The target is a KTSC domain-containing protein from an unclassified Curtobacterium.

Target sequence: MRRVPVQGGNLVSVGYDEQESALEVEFVGGAVRLYFEVPQSVFEGFVAAQDAGANVGLYFDVRVNRGGYRYLEI

Starting nanobody, numbered sequentially like the target: EVQLVESGGGLVQAGGSLRLFCAASGFTFSNYIYAWLRQAPGKRREWVATILPSGRTRYADSVKDRFTISRDNAKNTVSLQMNSLKPEDTAIYFCARTDLYKRNGYYSNEQYWGQGTQVTVSS

In silico complex, binder last:
Amino acid sequence: MRRVPVQGGNLVSVGYDEQESALEVEFVGGAVRLYFEVPQSVFEGFVAAQDAGANVGLYFDVRVNRGGYRYLEI
Amino acid sequence: EVQLVESGGGLVQAGGSLRLFCAASGFTFSNYIYAWLRQAPGKRREWVATILPSGRTRYADSVKDRFTISRDNAKNTVSLQMNSLKPEDTAIYFCARTDLYKRNGYYSNEQYWGQGTQVTVSS
Repeated sequence: MRRVPVQGGNLVSVGYDEQESALEVEFVGGAVRLYFEVPQSVFEGFVAAQDAGANVGLYFDVRVNRGGYRYLEI
Repeated sequence: EVQLVESGGGLVQAGGSLRLFCAASGFTFSNYIYAWLRQAPGKRREWVATILPSGRTRYADSVKDRFTISRDNAKNTVSLQMNSLKPEDTAIYFCARTDLYKRNGYYSNEQYWGQGTQVTVSS
């Protein structure tokens, strides 16, 4: 899985695996979360927010953190 | 109490195979996501493989097509079949259980793992 850099909140990078519907999020400080069963549209929203200069940290909180996706913290 | 105990590690030559086991107790086995993680000396912990309650599996690119994660609900075990082992697979391997629960209107991660089992691959 390839991650792209993001700016906003406590986030460093975000990646997505379309085949497995898995979202990977890297945080400042080195923590990584692998979210399972995440729709591709959630990842596309990350990219759109980053490209628009929007608040990526708020996007993460609303769509991912409150989205109820199970995850493994690495 | 929730317990995960890894076993099956050891010393093996490059190109060889090992099968790791993770024995789970203290909870209903079948409802959780299980994963294998590994940590080599001086490196960050790395994800290896995941198996969902549905049986769907996912692998890190570095182990894809060489490792197979499986679960046995009758024995409450998760296993990792490791084939075509390389020296870079040398690490302590951890079995993890993860799930999500809602508390006070927020989602919280609940993750457990064991003490690990050492795998050493010699050239």

All structures here are computed rather than measured, so every effect on binding is a prediction.

## Variant 1

Problem: How do p.Leu100Ala and p.Asn109Met, both in the binder's CDR3, affect the starting design?

Solution: The variant is a poorer predicted binder, so the start remains the current lead. Binder Leu100 rests against target Gly68, Tyr69, Arg70 and Tyr71, and binder Asn109 also meets that Tyr71. The variant has no reliable placement. Alanine plausibly covers too little surface, but either swap could be responsible.

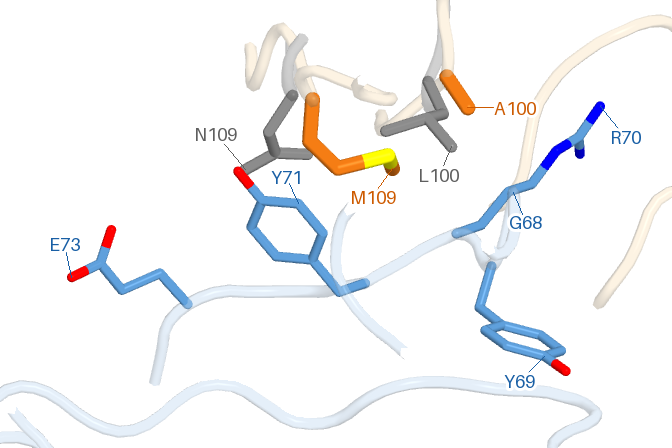
Swaps p.Leu100Ala and p.Asn109Met near target Gly68 to Tyr71, with old side chains gray, new ones orange and target residues blue. In every panel, a dashed line is a polar contact in that particular model; the text goes by what most predictions agree on, which may be fewer bonds.

## Variant 2

Problem: What does p.Arg58Tyr do in CDR2?

Solution: It comes out about level in the prediction and is not kept. Arginine forms a salt bridge with target Asp17 and touches target Glu20 and Ala22, whereas tyrosine lies against target Glu20 and Phe36. Elsewhere, salt bridges appear and backbone hydrogen bonds disappear, so gains and losses may cancel.

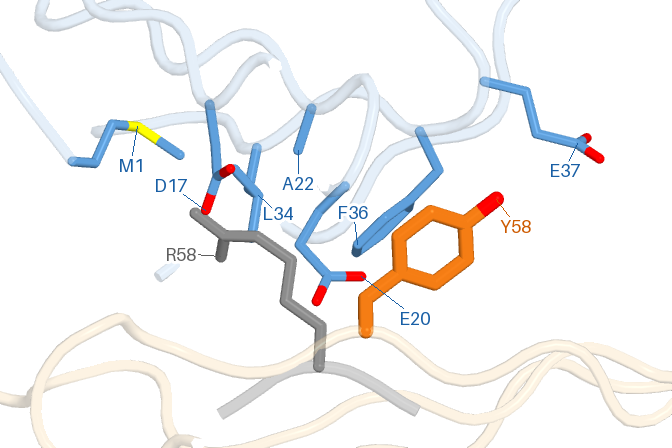
Swap p.Arg58Tyr beside target Asp17, Glu20, Ala22 and Phe36.

## Variant 3

Problem: How does p.Asn109Phe fare in CDR3?

Solution: It is strongly disfavored by the calculation. Asparagine sits against target Tyr71, but with phenylalanine the model cannot settle on a binding arrangement. Although aromatic rings can stack, this spot may lack room for another.

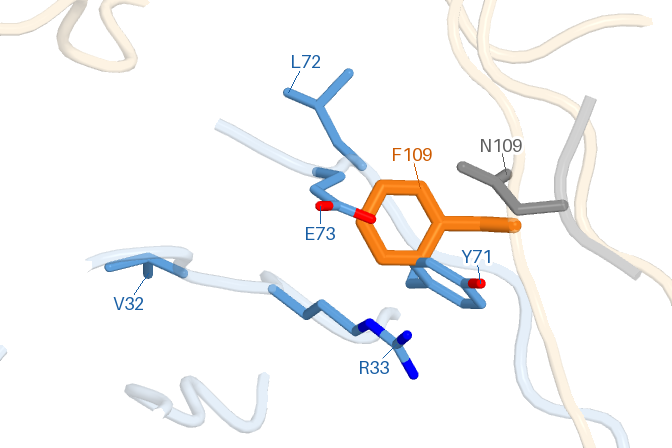
Swap p.Asn109Phe, overlaid on the earlier pose, near target Tyr71, Leu72 and Glu73.

## Variant 4

Problem: What follows from p.Ala96Glu at the base of CDR3?

Solution: This variant is expected to be a much weaker binder. Alanine only grazes target Leu72, and glutamate's contacts cannot be assigned reliably. Burying a longer, charged side chain beside a hydrophobic residue is a likely cost.

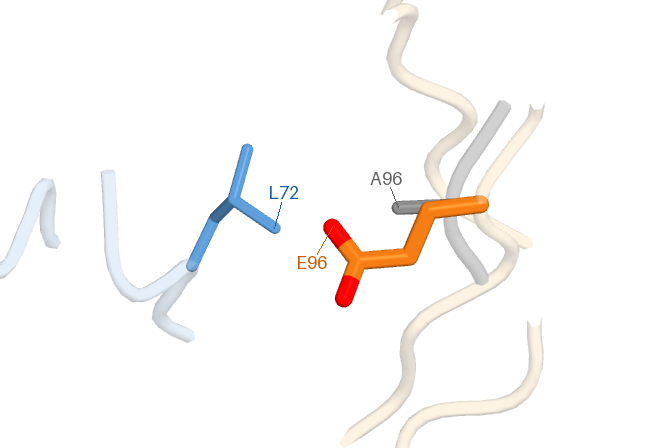
Swap p.Ala96Glu beside target Leu72.

## Variant 5

Problem: Where does p.Asn109Tyr, in CDR3, rank against the current lead?

Solution: It comes out behind in the prediction. Asparagine's contact with target Tyr71 gives way to an uncertain complex. The setback is smaller than with phenylalanine, but again suggests that a ring fits poorly.

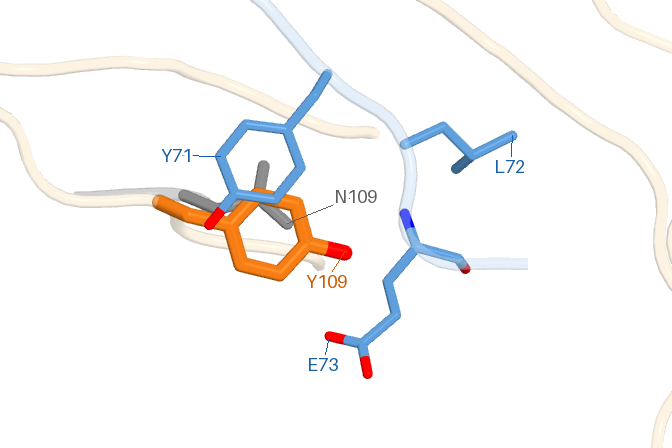
Swap p.Asn109Tyr with target Tyr71, Leu72 and Glu73.

## Variant 6

Problem: What happens when CDR3 takes both p.Asn109Trp and p.Gln111Met?

Solution: The variant is far less likely to bind, by the model, and its position on the target is unresolved. In the current lead, binder Gln111 touches target Leu72 and Glu73 and hydrogen-bonds to the latter's backbone. Methionine lacks the amide for that bond, while tryptophan may crowd target Tyr71. Their effects cannot be separated.

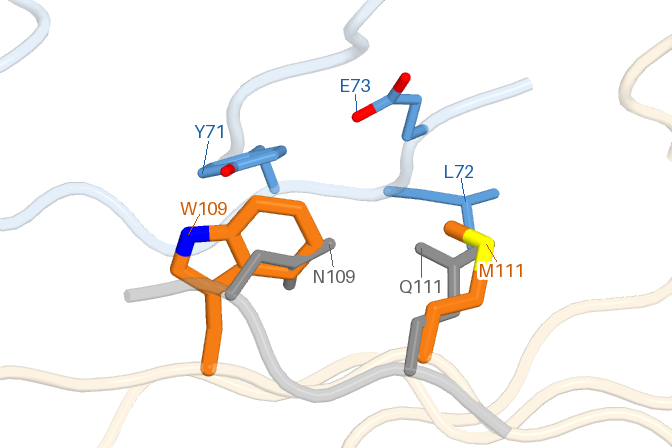
Swaps p.Asn109Trp and p.Gln111Met, overlaid on the earlier pose, near target Tyr71 to Glu73.

## Variant 7

Problem: How do p.Ile33Leu in CDR1 and p.Tyr107Trp in CDR3 perform together?

Solution: The calculation has no clear preference, and the current lead stays. Leucine keeps isoleucine's contacts with target Phe36 and Arg70. Tryptophan retains tyrosine's contact with target Gly68 but loses target Arg66. Extra hydrophobic packing by the framework may offset lost CDR2 salt bridges.

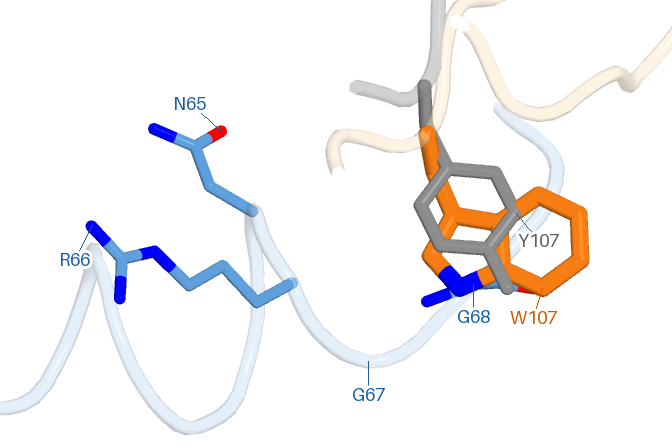
Swap p.Tyr107Trp beside target Asn65 to Gly68.

## Variant 8

Problem: What is the effect of p.Thr50Lys in CDR2?

Solution: The result is a far poorer predicted binder. Threonine nestles against target Phe36, while the lysine variant yields no trustworthy complex. This hydrophobic patch probably suits a compact, neutral side chain better than a long, charged one.

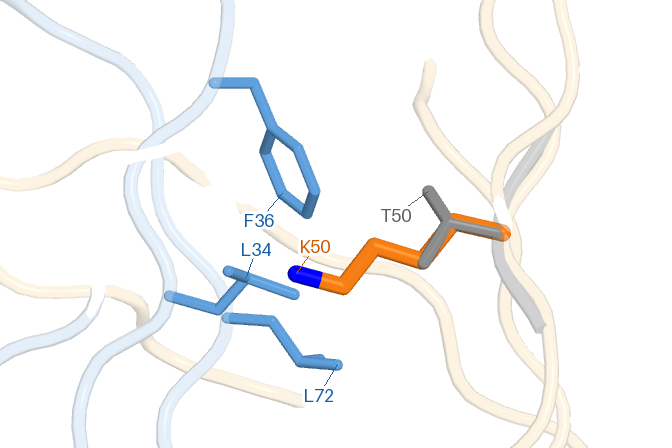
Swap p.Thr50Lys, overlaid on the earlier pose, near target Leu34, Phe36 and Leu72.

## Variant 9

Problem: What comes of pairing p.Leu52Arg in CDR2 with p.Tyr107Trp in CDR3?

Solution: The pair is disfavored by the calculation. Binder Leu52 leans on target Glu37, and binder Tyr107 on target Arg66 and Gly68. Arginine might seem a natural partner for that glutamate, but no dependable structure emerges to support a salt bridge. Neither swap can be blamed alone.

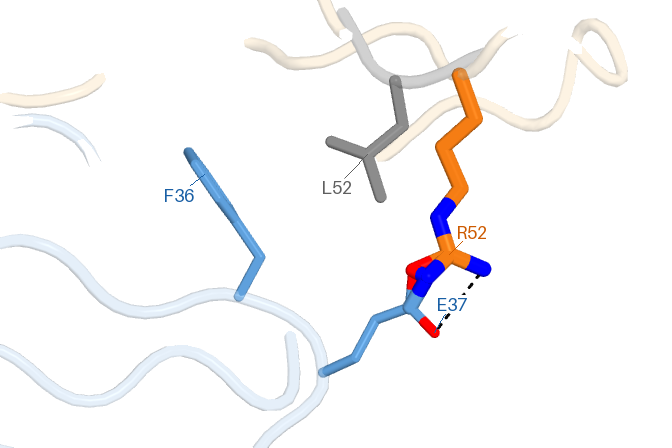
Swap p.Leu52Arg beside target Phe36 and Glu37.

## Variant 10

Problem: How does p.Arg58Phe in CDR2 compare with the current lead?

Solution: It is expected to be a stronger binder and becomes the current lead. Phenylalanine gives up arginine's salt bridge to target Asp17 and settles against target Glu20 and Phe36. In the binder's framework, Leu37 reaches target Ile74, Trp47 reaches target Leu72, and Lys64 forms a salt bridge with target Glu20, although binder Arg56 and Thr98 lose polar contacts.

Broader hydrophobic packing may outweigh those losses. Tyrosine touches the same target residues without benefit, which suggests that its hydroxyl carries a cost here.

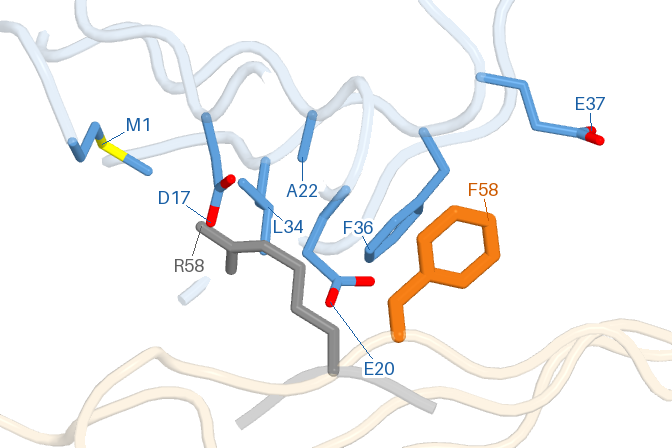
Swap p.Arg58Phe with target Asp17, Glu20, Ala22 and Phe36.

## Variant 11

Problem: What do p.Ser108Gly and p.Glu110Tyr do together in CDR3?

Solution: The variant comes out far behind in the prediction. Neither original residue touches the target consistently, and the variant cannot be placed with confidence, so contacts do not explain the result. A change in loop shape or flexibility is possible.

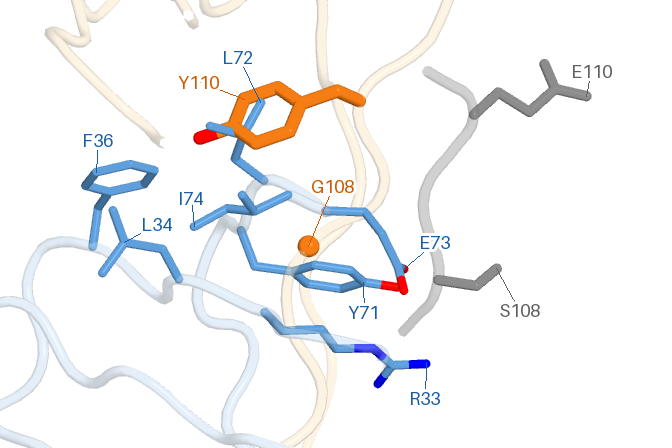
Swaps p.Ser108Gly and p.Glu110Tyr, overlaid on the earlier pose, with target Phe36 and Tyr71 to Ile74.

## Variant 12

Problem: How does the design respond to p.Gln111His in CDR3?

Solution: It is much less likely to bind, by the model. Glutamine lies against target Glu73 and hydrogen-bonds to its backbone, while histidine leaves the binding geometry uncertain. Its shorter, stiffer side chain may be unable to reproduce that bond.

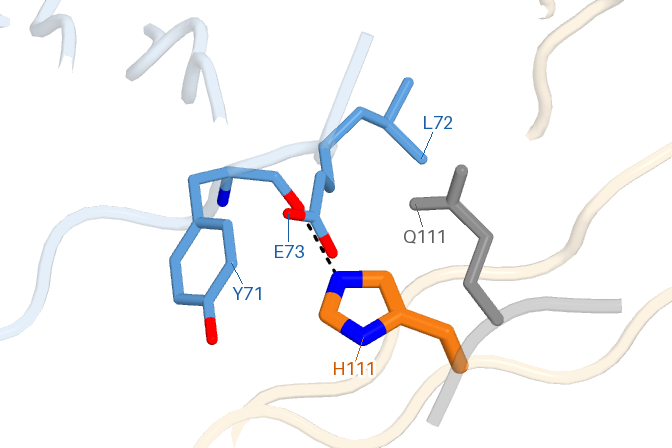
Swap p.Gln111His near target Tyr71, Leu72 and Glu73.

## Variant 13

Problem: Where do the CDR3 swaps p.Thr98Ala and p.Ser108Ile leave the design?

Solution: They are favored by the calculation, and both join p.Arg58Phe in the current lead. Before and after, binder position 98 only brushes target Tyr71 and Leu72, and position 108 makes no lasting contact.

The changes lie elsewhere. The backbone of binder Asn31 gains a hydrogen bond to target Arg70, binder Ile33 meets target Leu72, and binder Leu100 meets target Gly68, while binder Tyr106 lets go of target Arg66. The loop may settle differently, but neither swap can take sole credit.

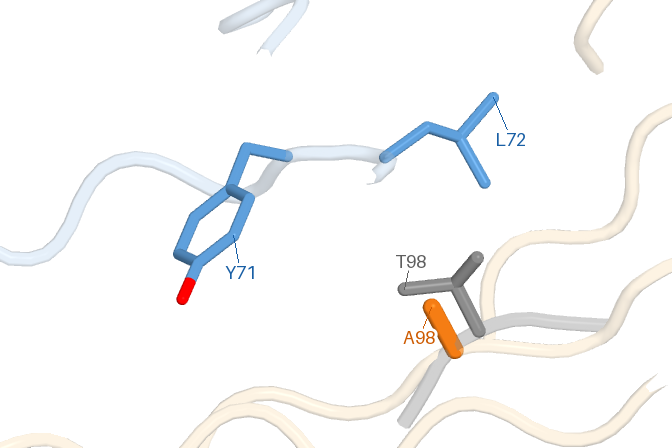
Swap p.Thr98Ala beside target Tyr71 and Leu72.

## Variant 14

Problem: What results from p.Arg56Leu with p.Thr57His in CDR2?

Solution: The variant is expected to be a weaker binder and is set aside. Arginine forms a salt bridge with target Glu37 and a hydrogen bond to the backbone of target Glu20, whereas leucine scarcely reaches that Glu37. Binder position 57 skims target Glu20 either way. Losing a positive charge beside this acidic loop is a plausible cause, though the swaps are not tested separately.

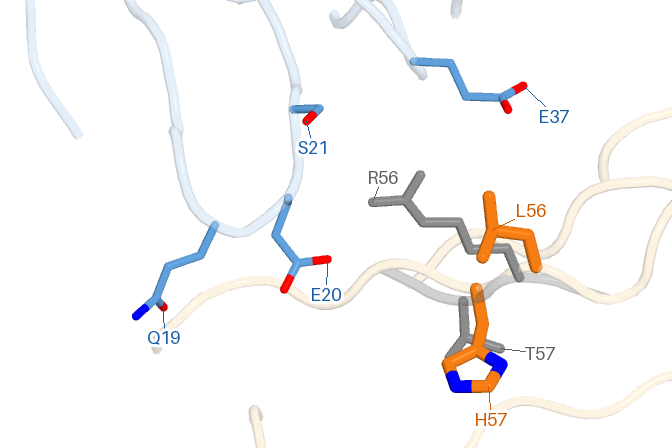
Swaps p.Arg56Leu and p.Thr57His near target Gln19, Glu20, Ser21 and Glu37.

## Variant 15

Problem: What does p.Ile33Leu do as a single swap in CDR1?

Solution: It gives a better predicted binder and is carried forward. Isoleucine touches target Phe36, Arg70 and Leu72, while leucine keeps only Phe36. Binder Leu37 and Trp47 now close onto target Leu72, and binder Asn31 loses its hydrogen bond to target Arg70.

Leucine's different branching may let the framework fit more snugly. The same swap brings no net gain in variant 7, so its value may depend on the accompanying residues.

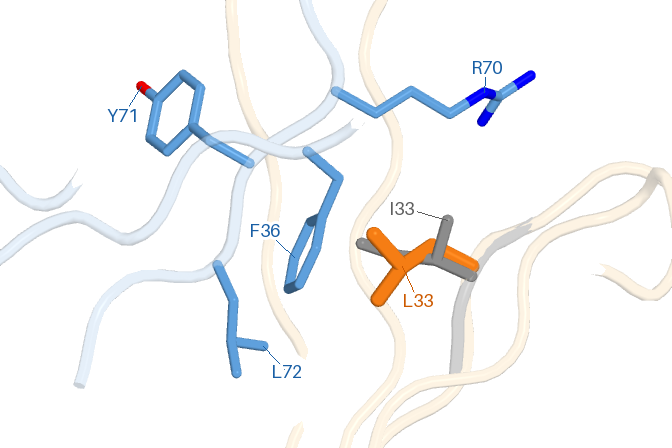
Swap p.Ile33Leu with target Phe36, Arg70, Tyr71 and Leu72.

## Variant 16

Problem: What difference does p.Asn109Asp make in CDR3?

Solution: It is heavily disfavored by the calculation. Aspartate loses asparagine's contact with target Tyr71 and finds no steady replacement. The binder shifts, gaining some CDR2 contacts, but its Ala35 and Leu37 leave target Leu72, and Leu37 also leaves target Ile74. Since the two side chains are similar in size, charge or the lost amide is the likelier cause.

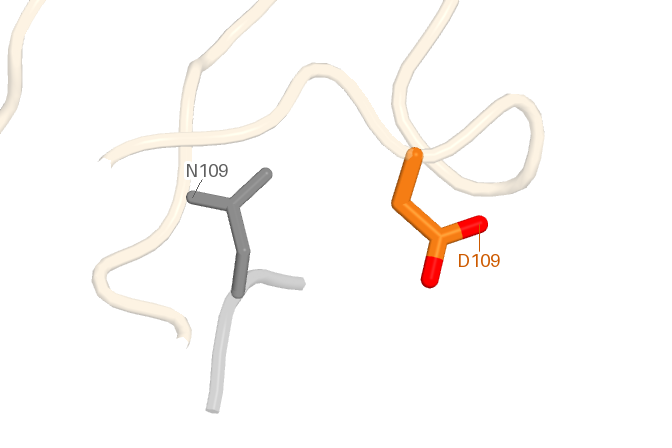
Swap p.Asn109Asp, with the old binder overlaid on the new pose and no target residue close enough to draw.

## What the predictions favor

The best design is variant 15, which carries p.Ile33Leu, p.Arg58Phe, p.Thr98Ala and p.Ser108Ile. It comes out far ahead of the start in the prediction, with a confidently modelled interface.

Final sequence: EVQLVESGGGLVQAGGSLRLFCAASGFTFSNYLYAWLRQAPGKRREWVATILPSGRTFYADSVKDRFTISRDNAKNTVSLQMNSLKPEDTAIYFCARADLYKRNGYYINEQYWGQGTQVTVSS

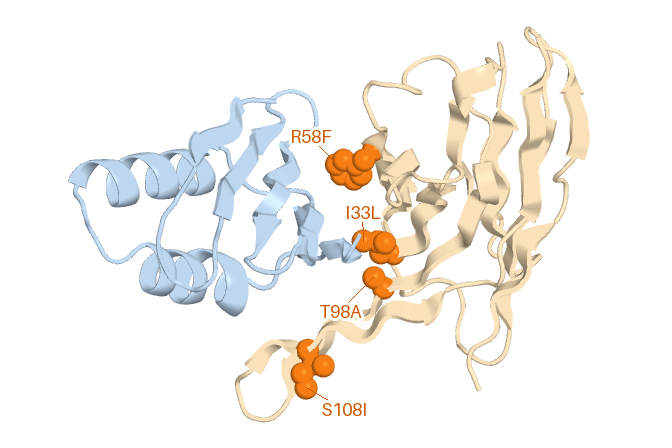
The final complex, with the target pale blue, the binder pale orange and side chains that differ from the start as orange spheres.

The predictions favor hydrophobic cover over target Leu34, Phe36, Leu72 and Ile74, supplied by binder Leu33, Ala35, Leu37, Trp47 and Phe58 alongside a compact Thr50. At the edge, positively charged binder Arg56 and Lys64 pair with target Glu37 and Glu20, respectively.

In CDR3, they favor keeping hydrophobic Leu100 against target Gly68, Arg70 and Tyr71, with binder Tyr107 beside target Arg66. Neutral amides are preferred at binder Asn109, next to target Tyr71, and binder Gln111, which bonds to the backbone of target Glu73. Binder Ala98 and Ile108 are supported only as a pair.

On the binder, the calculations argue against lysine at 50, glutamate at 96, aromatic rings or negative charge at 109, and histidine at 111. They also suggest care with CDR3 residues that make no steady target contact, since swaps there can sharply lower predicted binding.